# Side-chain swaps in an antibody against a Listeria fibronectin type III domain protein

Target, a fibronectin type III domain-containing protein from Listeria seeligeri: MQTLLLHPEPPQTPAGIDGTSTVTTVNLTWPETEGASSYNIYRNGTKVGSTDSGSYKDTGLVASTEYIYTIEAVNNELVSEQSSEFTIVTAESTGSA

Starting antibody Fv: VH: EVQLQQSGAELVKPGASVKLSCTASGFSIAYDYMHWVKQRPEQGLEWIGRIRPVYGSIKYDPKFQGKATITADTSSNTAYLQLSSLTSEDTAVYYCARENPPDYWGQGTTLTVSS VL: DIVLTQSQKFMSTSVGDRVSVTCKASQNIPGNIAWYQQKPGQSPKALIYSVSKRFSGVPDRFTGSGSGTDFTLTISNVQSEDLAEYFCQQGNFYSFTFGGGTKLEIK

Co-folded model of the target and the binder:
């Protein structure tokens, strides 16, 4: 069935999400998805940014706090389903005690 | 220019159903989150639910399970809220809004349920 | 459900003042706090997301802060057009909840 011009497909859903955290940041990485021109990053179900590559640094976070990330790949107006959830906890504050 | 145009005010009898509409211009709703929110003066803002049209992804607040049905038609760029078995508790202004978190809200539709 | 409480239902201030609207969550939230402005007879307008980030076009006299259970919207150099009701909102994958609102009056 010839459908390429009438029914373009969104990119594949990102997978293999990994990351590291500091007290106030999270750095996410994932294998780049074939066909994607960019990615939308969601934190706790809310869009917080986008990137052209397989990485994103989230900033302004609170210490010792759990964050849940999902990622979707974008090609023009076509958007993949969101990835599986990636959960990470920011580091403890380094207080003076 | 982003716009969300909601259907006009409704006056309905208890026990009936109503279907409210929210038509977008300046963007496509297909890949956006579209929300419905109820506002009453003494109860404030209450989230009803949301849809992501292209994936058919719908979530409702438990309070509105069975009361509300959210649908969308991407060809007309319109989201819908259907409310069933109407009571005086359903008298409110109903807003649609886009995105997570919502960055733009429609003008609201006043629904009055009266005997 | 996470409950958001805005204990100040009404606040009165003067043009040029600095005012702070508070919002307290019933538990620590690892979520995104947003703030909305609703002028009389109008729909809500987005001000702040992610605790402290302004939506496009929002004047810099609106700032957000807080963490854990305690969040604040600060309006510096209050203008007469800031007469409105202000709502906090939190969201996650499963539900959104709103604070009860704070009505700001300008003397």

The site spans the target's strands and loops around Tyr42 to Val48, Tyr67 to Glu72 and Glu77 to Gln82. Initially the heavy chain's CDR-H1 and CDR-H2 cover the stretch from Leu78 to Gln82, while CDR-H3 and the light chain meet Arg43 to Lys47.

Antibody residues are marked heavy or light and numbered sequentially along each chain; unmarked residues are the target's. All structures and binding effects here are calculated, not measured. Each design is compared with the baseline, the best design so far.

## Design 1: heavy N100G + light Y94K

What follows from removing a CDR-H3 side chain and adding a CDR-L3 charge?

Prediction: The pair is strongly disfavored by the calculation. Heavy Asn100 hydrogen-bonds to the backbone of Gly45 and, through its own backbone, to that of Lys47; light Tyr94 only grazes Glu85. The variant has no reliable pose. Glycine may loosen the loop, but either swap could be responsible.

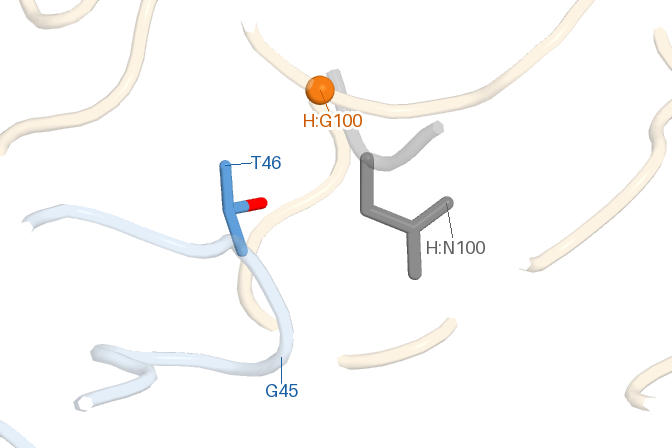
Heavy N100G on the earlier pose near Gly45 and Thr46, with the old side chain gray, the new orange and target residues blue. In every panel, a dashed line is a polar contact in that particular model; a bond that most other predictions lack is treated as absent in the text.

## Design 2: heavy F27L + light P30L

How does leucine fare in both CDR1 loops?

Prediction: Together the swaps are predicted to improve binding, and both enter the baseline. Light Pro30 only brushes Asn44 and Tyr67, whereas leucine packs against them and makes a backbone hydrogen bond to Arg43. Heavy Leu27 just reaches Glu77, where phenylalanine has no stable contact. Hydrogen bonds also appear from heavy Glu99 to Tyr42 and heavy Asn100 to Thr46. Neither swap can be credited alone.

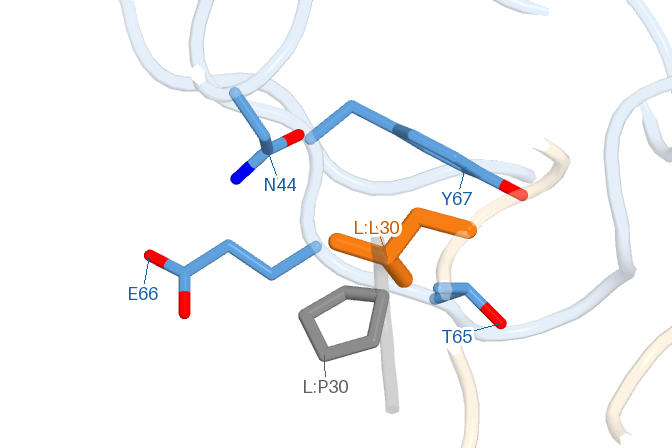
Light P30L beside Asn44, Thr65, Glu66 and Tyr67.

## Design 3: light Y49F

Does this framework ring need its hydroxyl?

Prediction: Predicted binding is improved, and the swap is kept. Tyrosine skims Lys47 and Val48, while phenylalanine packs on Val48. A wholly nonpolar ring probably sits more comfortably against valine.

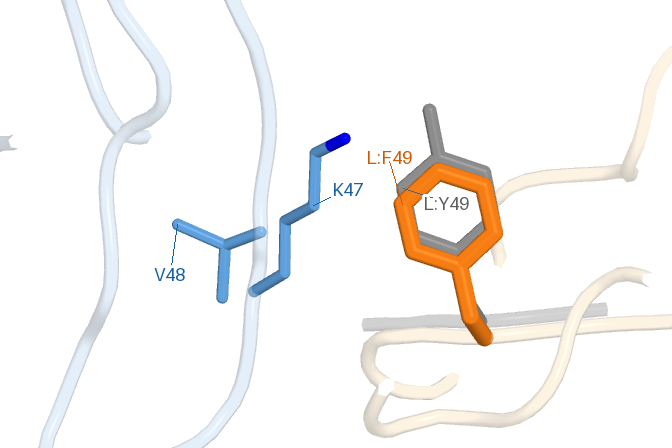
Light Y49F with Lys47 and Val48.

## Design 4: heavy Y31W + heavy R52K

What about a larger ring and a different positive charge?

Prediction: The combination is predicted to impair binding severely. In the baseline, heavy Tyr31 rests on Pro10, Leu78 and Val79, and heavy Arg52 forms a salt bridge with Glu72. No trustworthy pose emerges afterward. Tryptophan may be too bulky, or lysine too short to replace arginine.

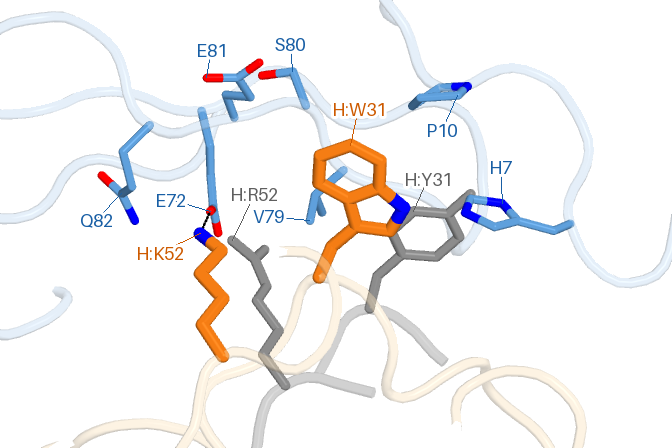
Heavy Y31W + heavy R52K amid Pro10, Glu72 and Val79 to Gln82.

## Design 5: heavy Y55N

Can an amide stand in for this CDR-H2 tyrosine?

Prediction: Predicted binding is sharply reduced. Tyrosine hydrogen-bonds to the backbone of Val79 and Glu81 and lies against Ser80 and Glu81. With asparagine, the antibody cannot be placed confidently. An amide can hydrogen-bond too, but presumably lacks the necessary reach and packing surface.

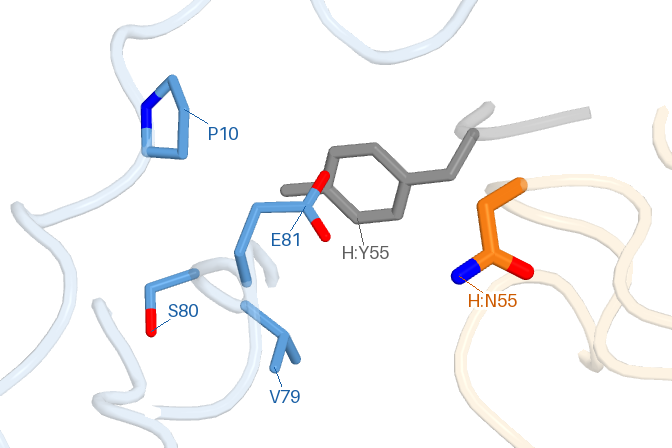
Heavy Y55N near Pro10, Val79, Ser80 and Glu81.

## Design 6: heavy L27F + heavy Y31N

What happens when CDR-H1 regains one ring and loses another?

Prediction: The calculation strongly disfavors the pair. Heavy Asn31 hydrogen-bonds to the Glu77 backbone and touches Leu78, but gives up tyrosine's packing on Pro10 and Val79. Heavy Phe27 loses leucine's faint contact with Glu77. The new hydrogen bond apparently cannot compensate, though the two swaps' effects are entangled.

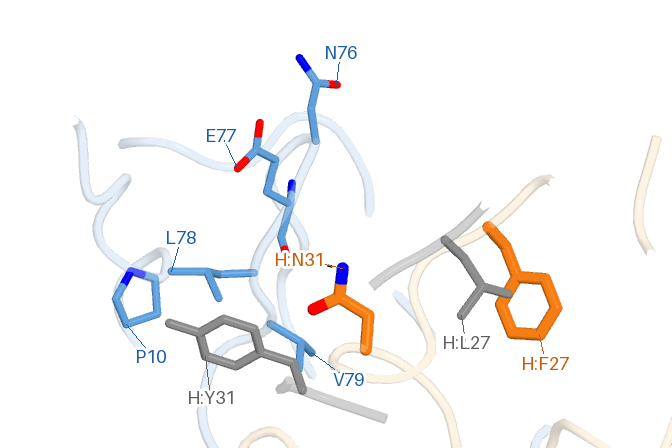
Heavy L27F + heavy Y31N near Pro10 and Asn76 to Val79.

## Design 7: light S50Y

How does an aromatic side chain fare in CDR-L2?

Prediction: This swap is predicted to diminish binding greatly. Serine makes only glancing contact with Arg43 and Val48, and tyrosine leaves the pose unresolved. There may be too little room here for a ring.

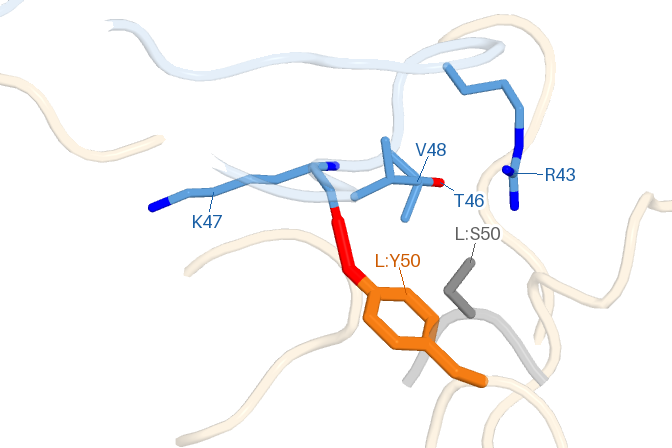
Light S50Y beside Arg43, Thr46, Lys47 and Val48.

## Design 8: light F93L

Are phenylalanine and leucine interchangeable in CDR-L3?

Prediction: Leucine is strongly disfavored by the calculation. Phenylalanine packs on Tyr42, Gly45 and Gln82; leucine retains only Gly45. The heavy chain's hydrogen bonds to Tyr42 and Thr46 also disappear. A broad, flat ring seems necessary to span this patch.

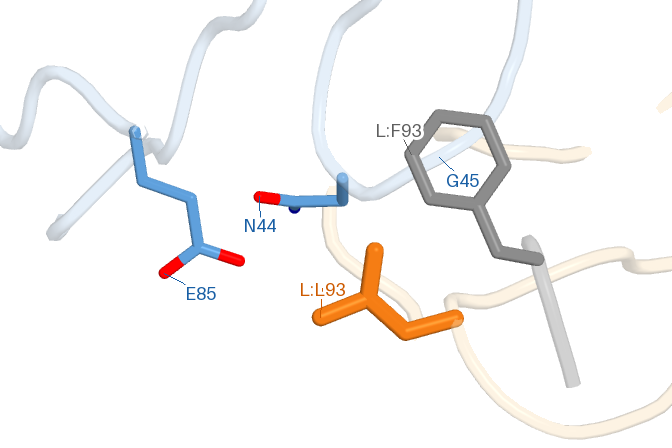
Light F93L with Asn44, Gly45 and Glu85, the old binder laid onto the new pose.

## Design 9: heavy Y55D + light G31D

What does an added aspartate on each chain do?

Prediction: Predicted binding is greatly reduced. Light Asp31 replaces glycine's backbone hydrogen bond to Arg43 with a salt bridge, but lies near the negative Asp58. Heavy Asp55 keeps none of tyrosine's contacts. The pose shifts, taking heavy Tyr31 off its nonpolar patch and bringing heavy Asp32 and heavy Glu99 near Glu72. Both lost packing and charge repulsion could contribute.

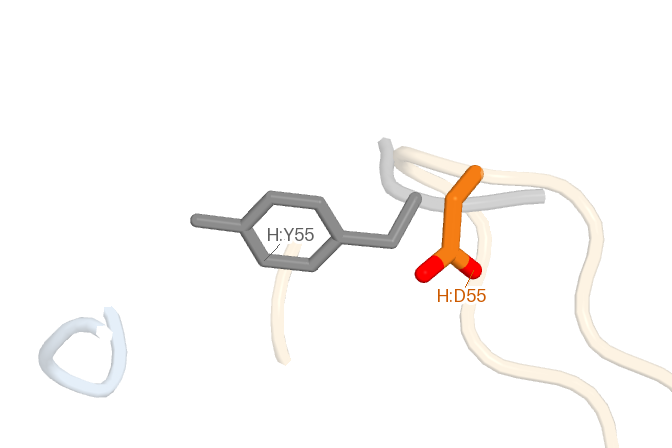
Heavy Y55D, with the old binder laid onto the new pose and no target residue close enough to draw.

## Design 10: heavy R52H + light L30Y

Can rings replace this arginine and leucine?

Prediction: The pair is predicted to impair binding heavily. The baseline has heavy Arg52 paired with Glu72 and light Leu30 against Asn44 and Tyr67; the variant finds no dependable pose. Histidine, shorter and mostly uncharged, is an unlikely salt-bridge partner, but crowding by tyrosine is also possible.

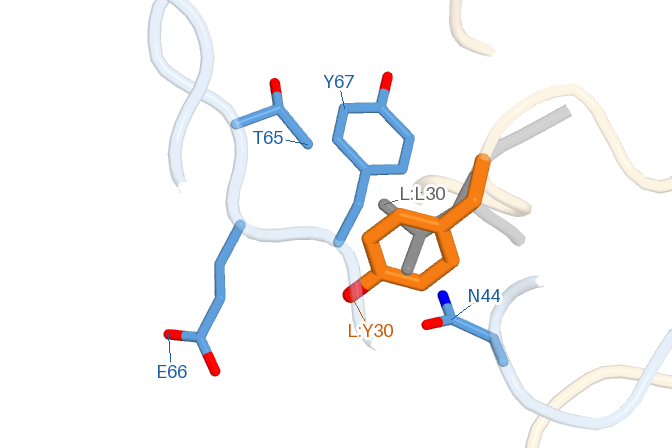
Light L30Y near Asn44, Thr65, Glu66 and Tyr67.

## Design 11: heavy Y33D

How does an acid fare at this CDR-H1 position?

Prediction: Predicted binding is reduced. Tyrosine lightly touches Tyr42, Glu72 and Gln82, while aspartate makes no lasting contact. Hydrogen bonds to Tyr42 and Thr46 are lost elsewhere. The ring may support its neighbors, and an acid may be unwelcome near Glu72.

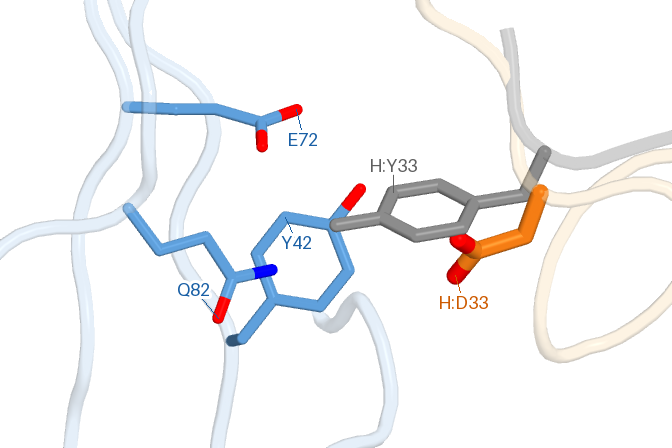
Heavy Y33D with Tyr42, Glu72 and Gln82.

## Design 12: light F49L

Is any nonpolar side chain enough opposite Val48?

Prediction: Leucine is predicted to diminish binding substantially. It loses phenylalanine's contact with Val48, and CDR-H3 loses its hydrogen bonds to Tyr42 and Thr46. Since phenylalanine also outperforms tyrosine, the position appears to need both reach and a nonpolar tip.

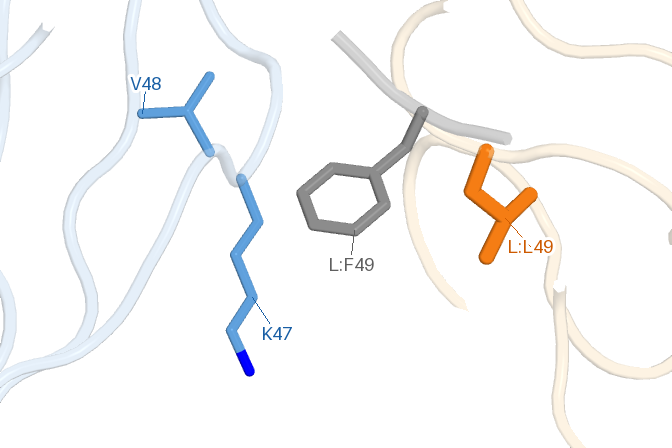
Light F49L with Lys47 and Val48.

## Design 13: heavy S28R + light L30P

What comes of adding arginine near Glu77 while restoring the light-chain proline?

Prediction: The calculation strongly disfavors this design. Heavy Ser28 packs on Glu77 and makes a backbone hydrogen bond to it; arginine scarcely meets it, despite the opposite charge. Light Pro30 keeps Tyr67 but loses Asn44, and light Asn32 loses hydrogen bonds to Arg43 and Thr46. Either swap may be at fault.

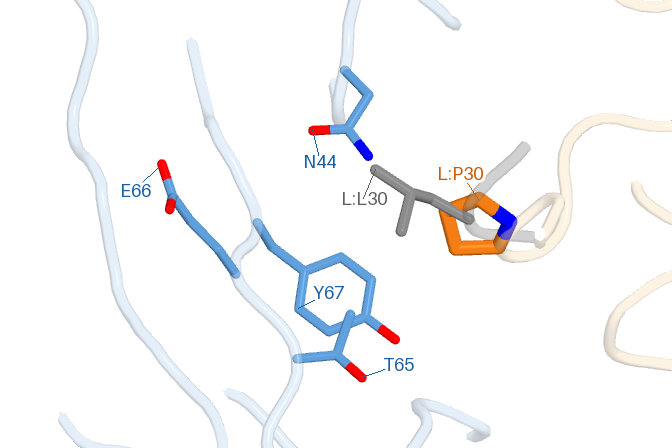
Light L30P beside Asn44, Thr65, Glu66 and Tyr67.

## Design 14: heavy D32E

Does lengthening this CDR-H1 acid matter?

Prediction: The swap is predicted to boost binding and joins the baseline. Neither acid contacts the target consistently, so direct contacts do not explain the gain. Heavy Tyr33 now hydrogen-bonds to Gln82 and heavy Glu99 packs on Tyr42 and Lys47, suggesting an indirect effect.

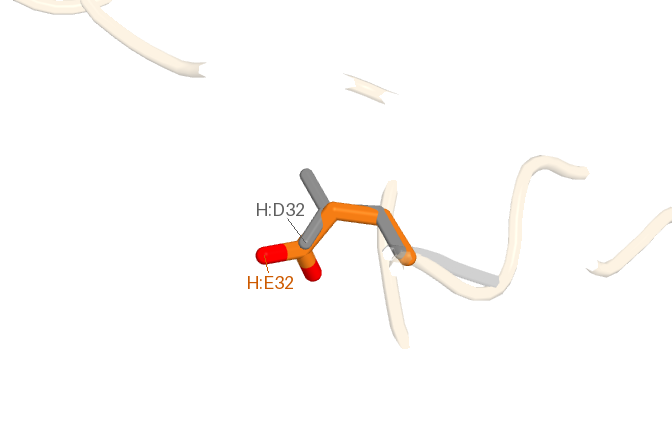
Heavy D32E, with no target residue close enough to draw.

## Design 15: heavy S28N

How does asparagine compare with serine here?

Prediction: Predicted binding is essentially unchanged, so serine stays. Both pack on Glu77, which suggests that either small polar side chain fits.

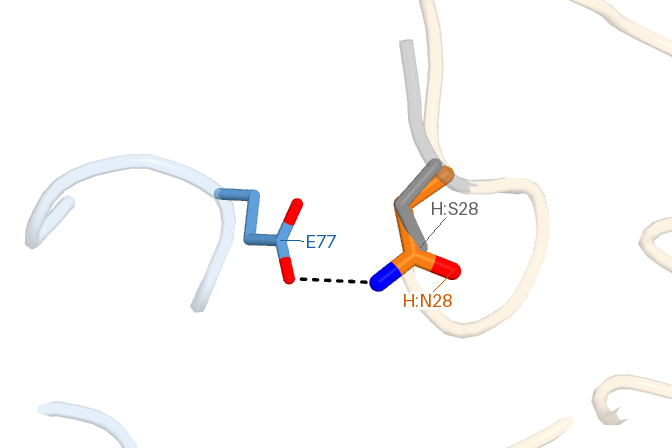
Heavy S28N beside Glu77.

## Design 16: heavy Y31N

What does this swap do by itself?

Prediction: Alone, it is predicted to impair binding severely. Asparagine holds on to Val79 but loses Pro10 and Leu78, and heavy Tyr33 no longer hydrogen-bonds to Gln82. A small amide probably cannot cover this nonpolar patch, which may also explain much of design 6.

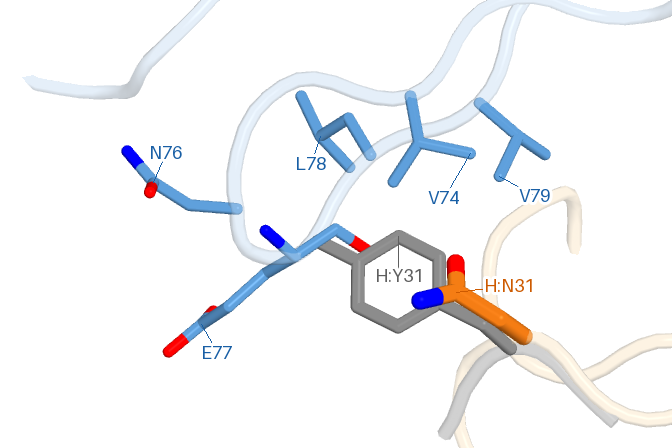
Heavy Y31N near Val74 and Asn76 to Val79, the old binder laid onto the new pose.

## The resulting antibody

Design 14 is the best overall, carrying heavy F27L + heavy D32E + light P30L + light Y49F. Its predicted binding is greatly improved over the start, with moderate confidence in the modelled interface.

Final sequence: VH: EVQLQQSGAELVKPGASVKLSCTASGLSIAYEYMHWVKQRPEQGLEWIGRIRPVYGSIKYDPKFQGKATITADTSSNTAYLQLSSLTSEDTAVYYCARENPPDYWGQGTTLTVSS VL: DIVLTQSQKFMSTSVGDRVSVTCKASQNILGNIAWYQQKPGQSPKALIFSVSKRFSGVPDRFTGSGSGTDFTLTISNVQSEDLAEYFCQQGNFYSFTFGGGTKLEIK

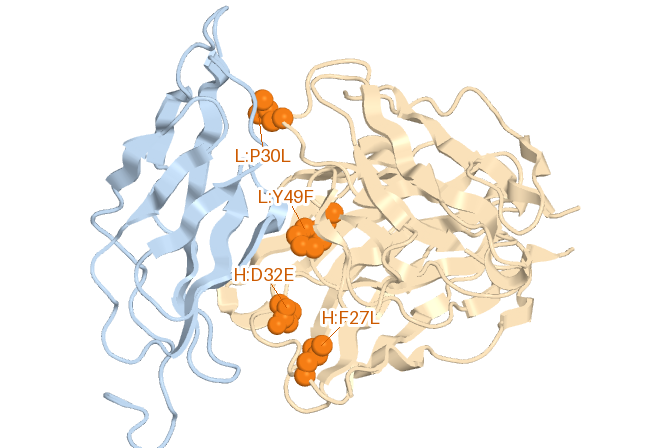
The whole final complex, with the target pale blue, the binder pale orange and side chains that differ from the start as orange spheres.

## What this target wants

The predictions favor aromatic side chains at the main packing positions: heavy Tyr31 on Pro10, Leu78 and Val79; heavy Tyr55 along Val79 to Glu81; light Phe93 across Tyr42, Gly45 and Gln82; and light Phe49 on Val48. Heavy Tyr33 adds a hydrogen bond to Gln82.

The modelled polar anchors are heavy Arg52 against Glu72, heavy Glu99 against Tyr42, and heavy Asn100 and light Asn32 along Arg43 to Lys47. Light Leu30 packs on Asn44 and Tyr67. Support for these is less direct, since none is swapped alone.

The calculations also favor glutamate over aspartate at heavy 32, and accept serine or asparagine at heavy 28. They argue against shrinking the interface rings, placing bulk at light 50 and, more tentatively, adding acids near the target's own negative charges.